The target is a Cupin type-2 domain-containing protein from Bifidobacterium.

Target sequence: MNTDESQMQVLPDLTNMVSVQPEATVSRTVMHTEGGNVVLFSFDTGQQLSEHTAAMPVFVQVLSGRLLIKGGDDEQEVAPGELVYFPTRLPHAITALEPSVMMLTMITPARARNAIDA

Starting minibinder sequence: GKYVAHVEQFDEDGNVEIELILPNVDSLEEAIERYKRMFPDEDAKFKVISKNFALVLDENGNKVATIELRRR

Backbone model:
């Protein structure tokens, strides 16, 4: 049986797919598709993702807790219900202000249409 | 501690499913003890490969995780 056909994928109970661990940062890729990846992070209070850049555009949402998010020279506290976008090459860093779960969505660029888009 | 422990847990296809970063550990033994506390329901065996690297095995001997120390 060929299973290469595209089908709707559903992740039930997303917030329970990763848990906060004492003095730790946890990451789990929960969806891996041609359109991008979805990664969950959990953080104990004070845990960090140190400043870096991503090779792809990234959207960040907080599922629970509260994060201090730095993007370039800007810094904001982010909570559930808010959405953060990091363009490619923008340095960003994240610090958990309390035990937190974060969803990070990496966007895979569309298939190359370089002759058209150039 | 002087090490950061990098833990990788694998799915049934052998791909990394979960990564954990444990800062401030002093030894591989400490990292293993923290692993046991985080996953108390696992029936796991630990195979020490070097002072900085261990395999985590299930009851059948299959690799389910690795624990690696890196200096801070």
């Amino acid at each position: 049986m060929n299973t290469d056909e595209s089908q709707m994928q559903v992740l039930p109970d997303l917030t329970n797919m990763v848990s906060v661990q004492p003095e730790a940062t946890v990451s789990r890729t929960v969806m891996h598709t041609e359109g991008g990846n979805v990664v969950l992070f959990s953080f104990d209070t004070g845990q960090q993702l140190s400043e870096h850049t991503a090779a792809m555009p990234v959207f960040v949402q907080v599922l629970s807790g509260r994060l201090l998010i730095k993007g370039g020279d800007d810094e904001q506290e982010v909570a559930p219900g808010e959405l953060v976008y990091f363009p490619t090459r923008l340095p960003h860093a994240i610090t958990a202000l309390e035990p937190s779960v974060m969803m990070l969505t990496m966007i895979t660029p569309a298939r190359a249409r370089n002759a058209i888009d150039a | 501690g002087k090490y950061v422990a990098h833990v990788e847990q694998f799915d049934e296809d052998g791909n990394v499913e979960i990564e954990l970063i444990l800062p401030n550990v002093d030894s591989l033994e400490e990292a293993i003890e923290r692993y046991k506390r985080m996953f108390p329901d696992e029936d796991a065996k630990f195979k020490v490969i070097s002072k900085n690297f261990a395999l985590v095995l299930d009851e059948n001997g299959n690799k389910v995780a690795t624990i690696e120390l890196r200096r801070r």

Every structure and every effect on binding described here is a computed prediction, not a measurement.

The first mutant of the binder carries Glu17→Ile/Glu19→Leu, both in its second strand, and predicted affinity falls relative to the starting design. Glu17 forms a salt bridge with target Arg28, whereas isoleucine makes a backbone hydrogen bond with target Thr29. Position 19 keeps its backbone pairing with target Ser27. The lost charge pair is the likelier cause, though the substitutions are not tested apart.

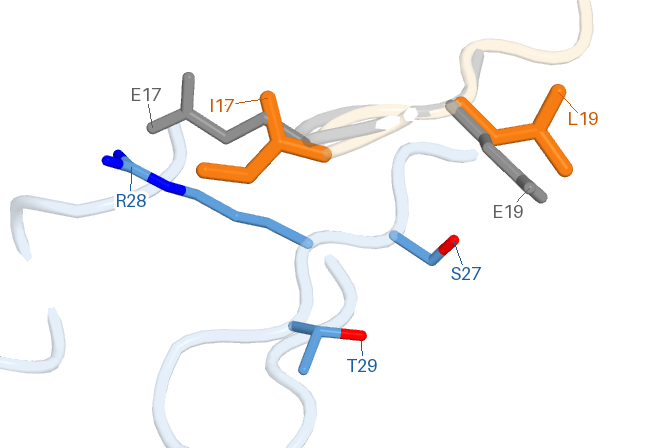
Glu17→Ile/Glu19→Leu beside target Ser27, Arg28 and Thr29, with old side chains gray, new ones orange and target residues blue. Only one of the repeated predictions is pictured each time, with dashes for its possible hydrogen bonds; the text goes by what most predictions agree on, which may be fewer bonds.

With Glu17→Phe alone, predicted affinity falls. The salt bridge to target Arg28 again gives way to a backbone bond with Thr29, suggesting that this bond cannot compensate for the missing carboxylate.

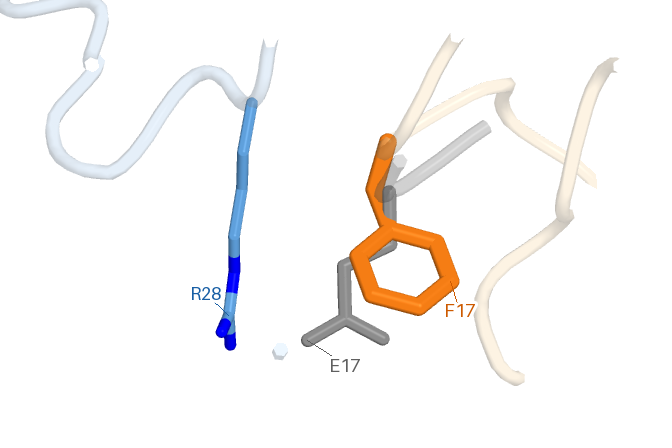
Glu17→Phe beside target Arg28.

Phe39→Asn, in a binder loop, leaves predicted affinity about the same. The phenyl ring only grazes target Gln21, and asparagine finds no lasting partner, while binder Ile21 comes to rest against target Thr25. The ring seems to contribute little, and the starting design remains the current lead.

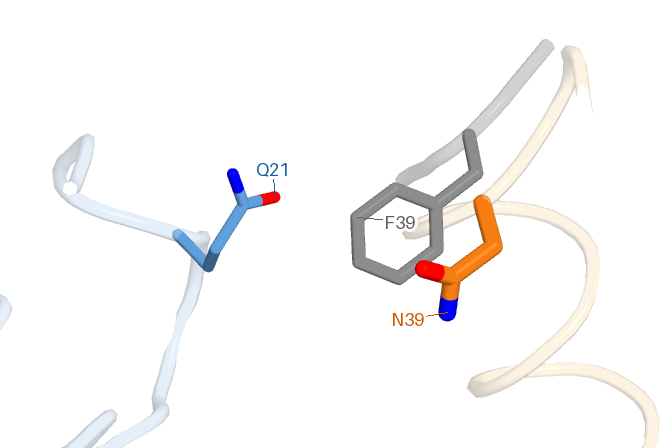
Phe39→Asn near target Gln21.

Glu17→Trp makes predicted affinity fall sharply. The mutant cannot be placed reliably on the target, so its contacts are unknown. Tryptophan removes the charge that pairs with target Arg28, and its bulk may be a further obstacle.

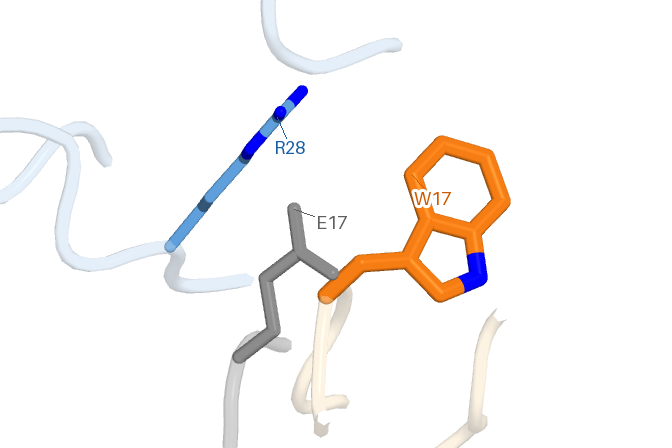
Glu17→Trp with target Arg28.

On the loop substitution Pro23→Thr, predicted affinity rises. Proline, which has no amide hydrogen to donate, merely brushes target Glu23 and Gln47. Threonine pairs backbone to backbone with Glu23, makes a further hydrogen bond to that residue's main chain, and bonds to Gln47. Binder Arg34 also gains a salt bridge with target Glu23. This polar network plausibly explains the gain, and the mutant becomes the current lead.

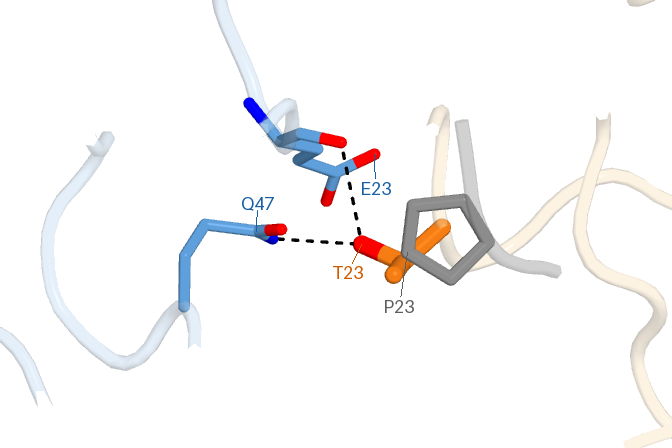
Pro23→Thr beside target Glu23 and Gln47.

For Asn24→Tyr/Arg34→Asn, predicted affinity falls steeply. In the current lead, loop residue Asn24 lies against target Glu23 and hydrogen-bonds to it, while Arg34, in the first helix, pairs with its charge and bonds to the backbone of target Pro22 and Glu23. The mutant has no dependable binding geometry. A short, neutral asparagine is unlikely to replace arginine's reach, but the tyrosine may share the blame.

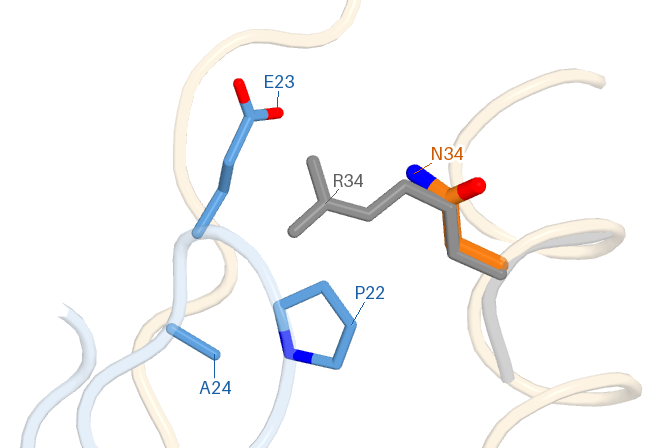
Arg34→Asn, with the mutant laid onto the earlier design's pose, near target Pro22, Glu23 and Ala24.

His6→Phe, in the binder's first strand, leaves predicted affinity essentially unchanged. Neither residue keeps in contact with the target, and a new hydrogen bond between binder Glu19 and target Ser27 brings no evident benefit. The substitution is not kept.

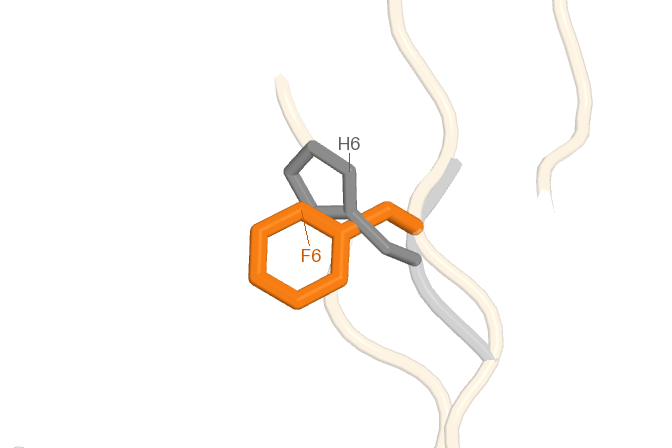
His6→Phe, with no target residue close enough to be drawn.

When Gly1→Met/Thr23→Pro is introduced, predicted affinity falls. Position 1 has no stable target contact in either form. The restored proline leans on target Gln47 but gives up threonine's hydrogen bonds, and binder Arg34 loses its salt bridge to target Glu23. These losses probably outweigh the closer fit of binder Leu22 against target Ala24.

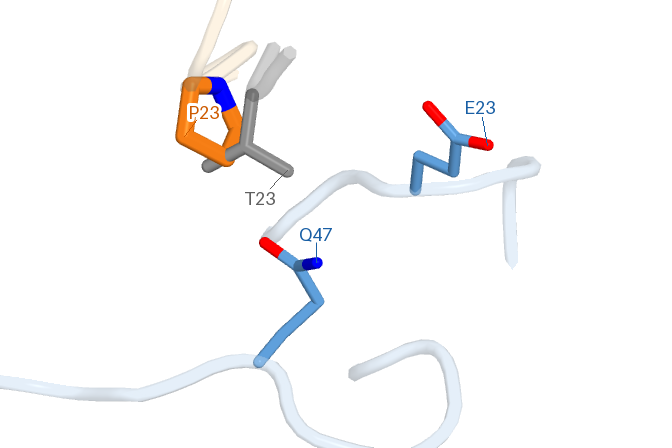
Thr23→Pro beside target Glu23 and Gln47.

The next mutant, Glu19→Tyr/Met38→Leu, shows a fall in predicted affinity. Tyrosine preserves the backbone bond with target Ser27, and leucine, in the first helix, sits against target Gln21 as methionine does. The contacts do not explain the decline.

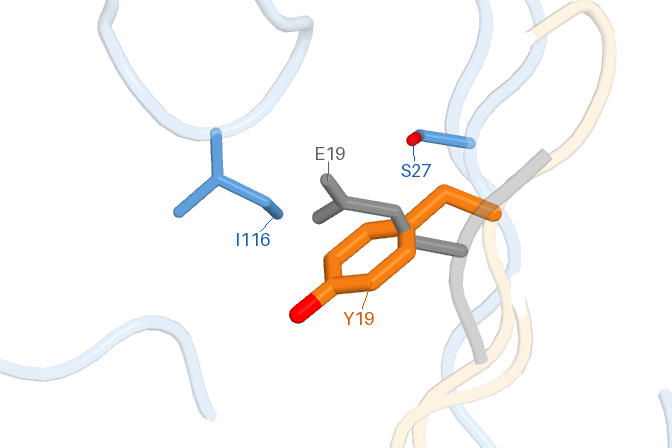
Glu19→Tyr with target Ser27 and Ile116.

With Ile18→Gln/Leu22→Asp, both in the second strand, predicted affinity falls a long way. In the current lead, Ile18 rests against target Arg28 and Leu22 lightly touches target Glu23 and Ala24; the mutant yields no trustworthy complex. Lost nonpolar packing and a new negative charge near target Glu23 are both possible causes.

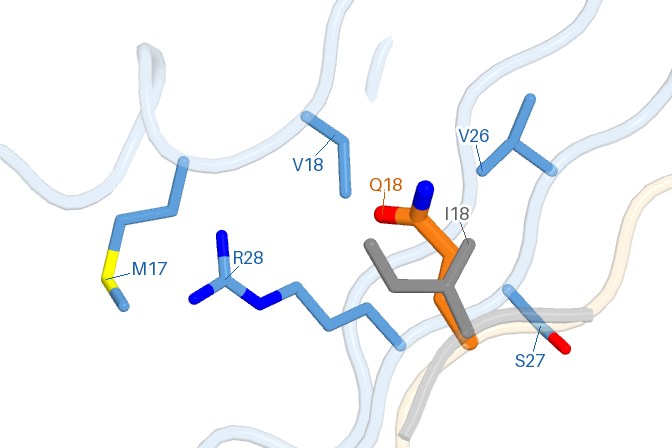
Ile18→Gln among target Met17, Val18, Val26, Ser27 and Arg28.

After Glu19→His, predicted affinity holds about level, and the current lead stands. Histidine makes the same backbone bond with target Ser27. Since that bond uses main-chain atoms, the acidic side chain appears dispensable here.

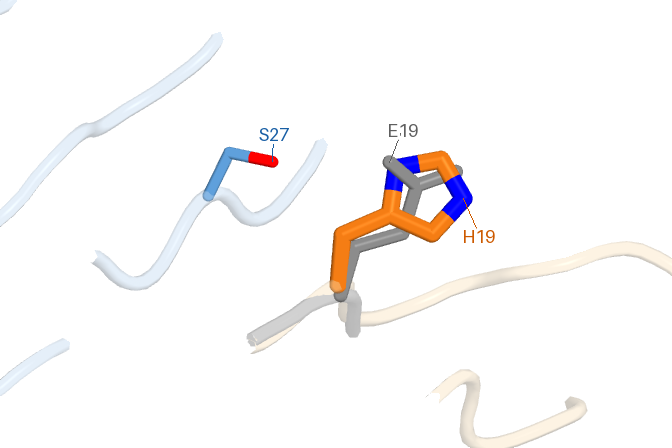
Glu19→His opposite target Ser27.

Thr23→Ile causes predicted affinity to fall. Isoleucine retains the backbone pairing with target Glu23 and lies against Glu23 and Gln47, but the other hydrogen bonds to those residues disappear. Both side chains branch at the beta carbon, so the comparison points to threonine's hydroxyl as the useful feature.

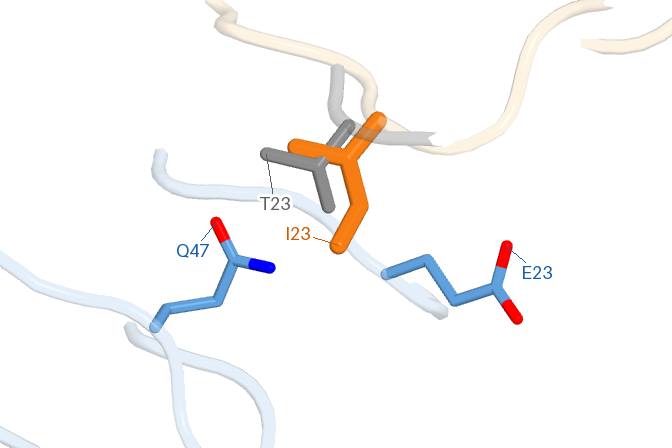
Thr23→Ile beside target Glu23 and Gln47.

In the mutant Glu19→Leu/Met38→Ile, predicted affinity rises. Leu19 keeps the backbone bond with target Ser27 and Ile38 keeps the packing against target Gln21, while binder Leu20 loosens its contact with target Val26. These contacts offer no clear reason for the gain, and neither substitution can be credited alone. Both join Thr23 in the current lead.

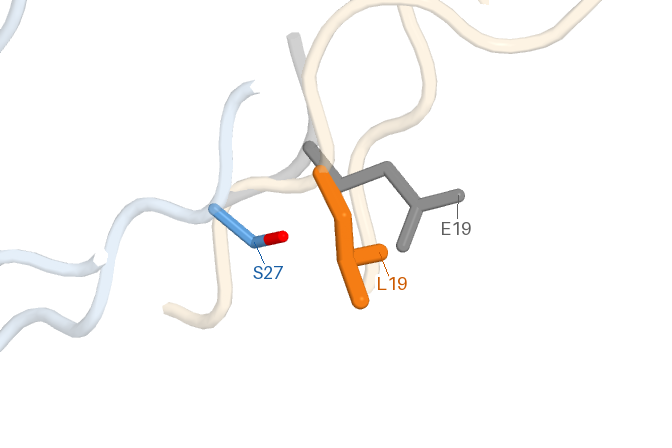
Glu19→Leu opposite target Ser27.

His6→Phe/Ile18→Met makes no appreciable difference to predicted affinity. Position 6 still has no regular partner. Met18 reaches target Val26 as well as Arg28, and binder Leu20 settles back against Val26. More contact does not necessarily improve a design, and the pair is not carried forward.

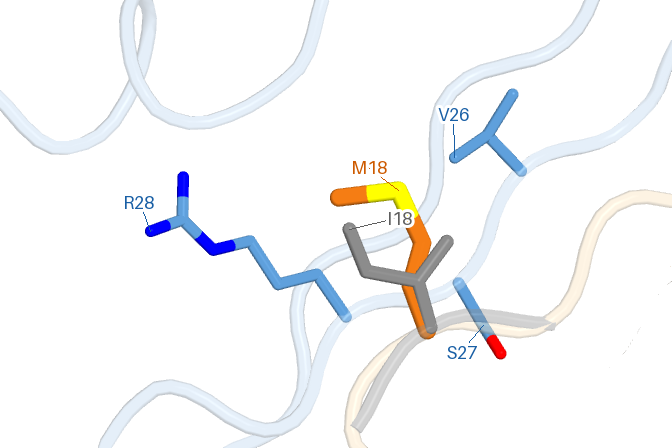
Ile18→Met alongside target Val26, Ser27 and Arg28.

Leu20→Gln/Thr23→His brings a large fall in predicted affinity. In the current lead, Leu20 skims target Ala24, Thr25 and Val26, and Thr23 bonds to target Glu23 and Gln47. No reliable arrangement emerges for the mutant. It puts an amide by a partly nonpolar surface and exchanges a small hydroxyl for a ring, and either change could be disruptive.

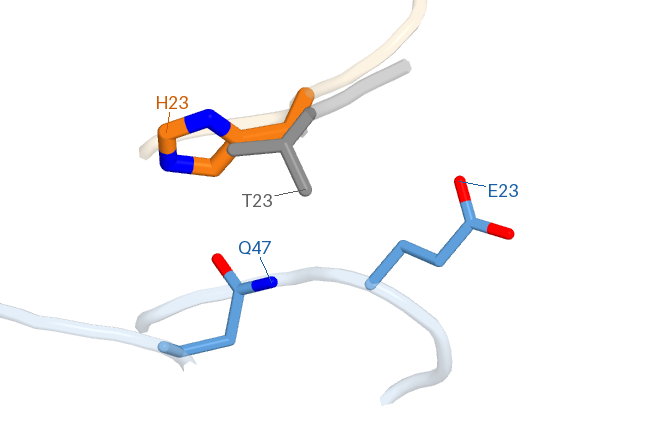
Thr23→His near target Glu23 and Gln47.

With Ile21→Val in the second strand, predicted affinity stays roughly where it is. The backbone bond to target Thr25 survives, and the smaller branched side chain seems to serve equally well. The current lead keeps isoleucine.

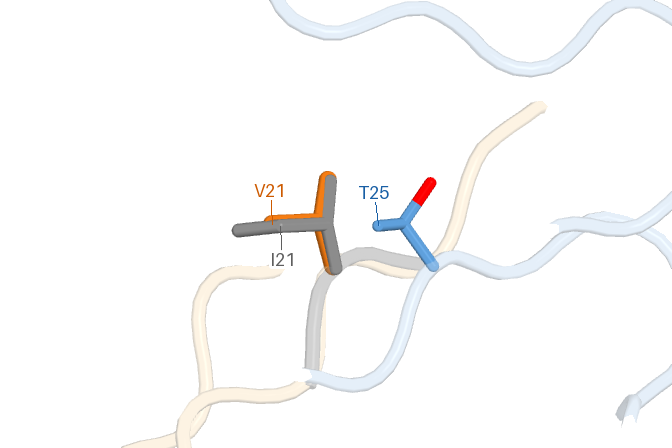
Ile21→Val opposite target Thr25.

The adjacent substitutions Leu19→Ser/Leu20→Ile produce a rise in predicted affinity. Serine maintains the backbone bond with target Ser27, and Ile20 fits against target Val26, which leucine only skims. Closer packing and isoleucine's preference for strands may contribute, although the effect cannot be separated from that of serine. This mutant becomes the current lead.

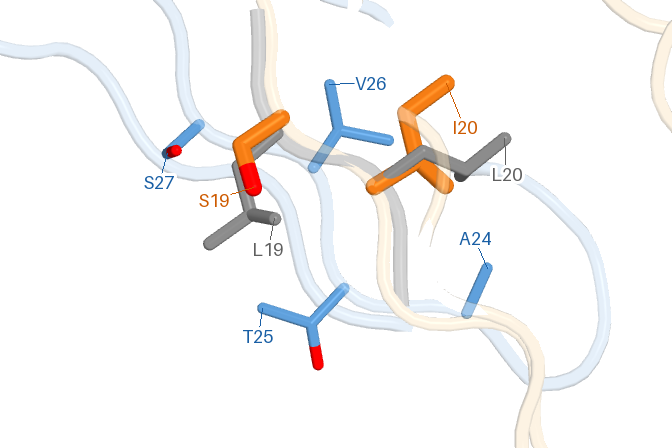
Leu19→Ser/Leu20→Ile along target Ala24, Thr25, Val26 and Ser27.

For Ser19→His/Thr23→Pro, predicted affinity falls. Histidine still pairs with the backbone of target Ser27, but proline trades threonine's hydrogen bonds for simple contact with target Gln47, and binder Arg34 loses its bond to the backbone of target Glu23. Given the earlier tolerance of histidine at position 19, proline is the more probable cause.

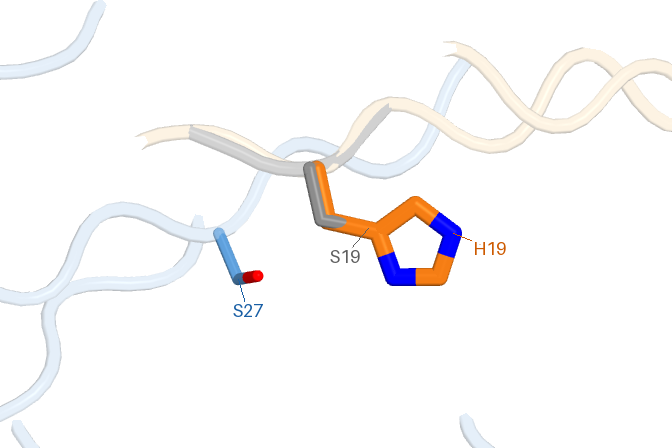
Ser19→His opposite target Ser27.

Ile18→Leu/Asn24→Asp makes predicted affinity fall. Leu18 keeps the contact with target Arg28 and adds one with Val26. Where neutral Asn24 rests against target Glu23, aspartate brings two negative charges together. Repulsion is a reasonable explanation, though a cost from leucine cannot be excluded.

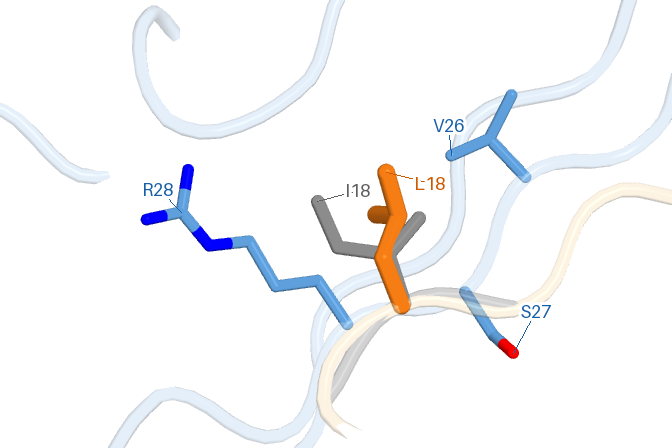
Ile18→Leu alongside target Val26, Ser27 and Arg28.

The best design overall is the one reached with Leu19→Ser/Leu20→Ile. It differs from the starting binder by Glu19→Ser/Leu20→Ile/Pro23→Thr/Met38→Ile, its predicted affinity is far higher, and its interface is modelled with confidence.

Final sequence: GKYVAHVEQFDEDGNVEISIILTNVDSLEEAIERYKRIFPDEDAKFKVISKNFALVLDENGNKVATIELRRR

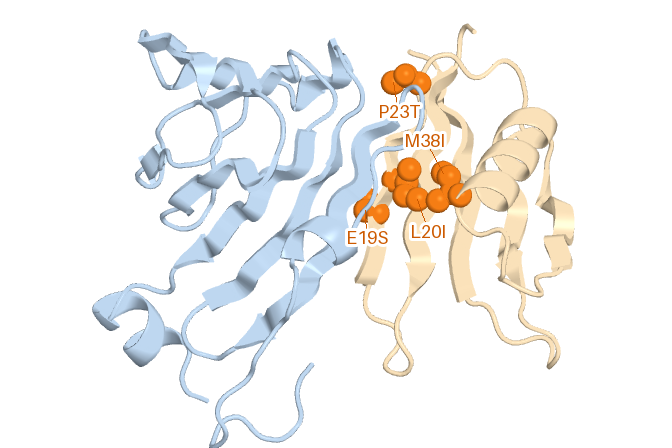
The whole final complex, with the target pale blue, the binder pale orange and the side chains that differ from the start as orange spheres.

The predictions favor a binder that lays a strand alongside the target's, with binder positions 17, 19 and 21 pairing through the backbone with target Thr29, Ser27 and Thr25. At position 17 they favor glutamate, facing target Arg28. Position 19 accepts varied side chains, with serine in the best design, and position 21 takes isoleucine or valine. Between them, nonpolar side chains at positions 18 and 20, both isoleucine in the best design, lie against target Arg28 and Val26.

Beyond the strand, the favored contacts are mostly polar. Binder Thr23, the only substitution to raise predicted affinity on its own, offers a backbone amide and a hydroxyl where the binder meets target Glu23 and Gln47. A neutral Asn24 rests on target Glu23, Arg34 reaches the backbone of target Pro22 and Glu23, and Ile38 supplies a nonpolar surface for target Gln21. The predictions argue against hydrophobic or aromatic residues at position 17 and against proline or isoleucine at position 23. Less certainly, because the evidence comes from paired substitutions, they also discourage acidic residues near target Glu23, polar replacements at positions 18 and 20, and the loss of binder Arg34.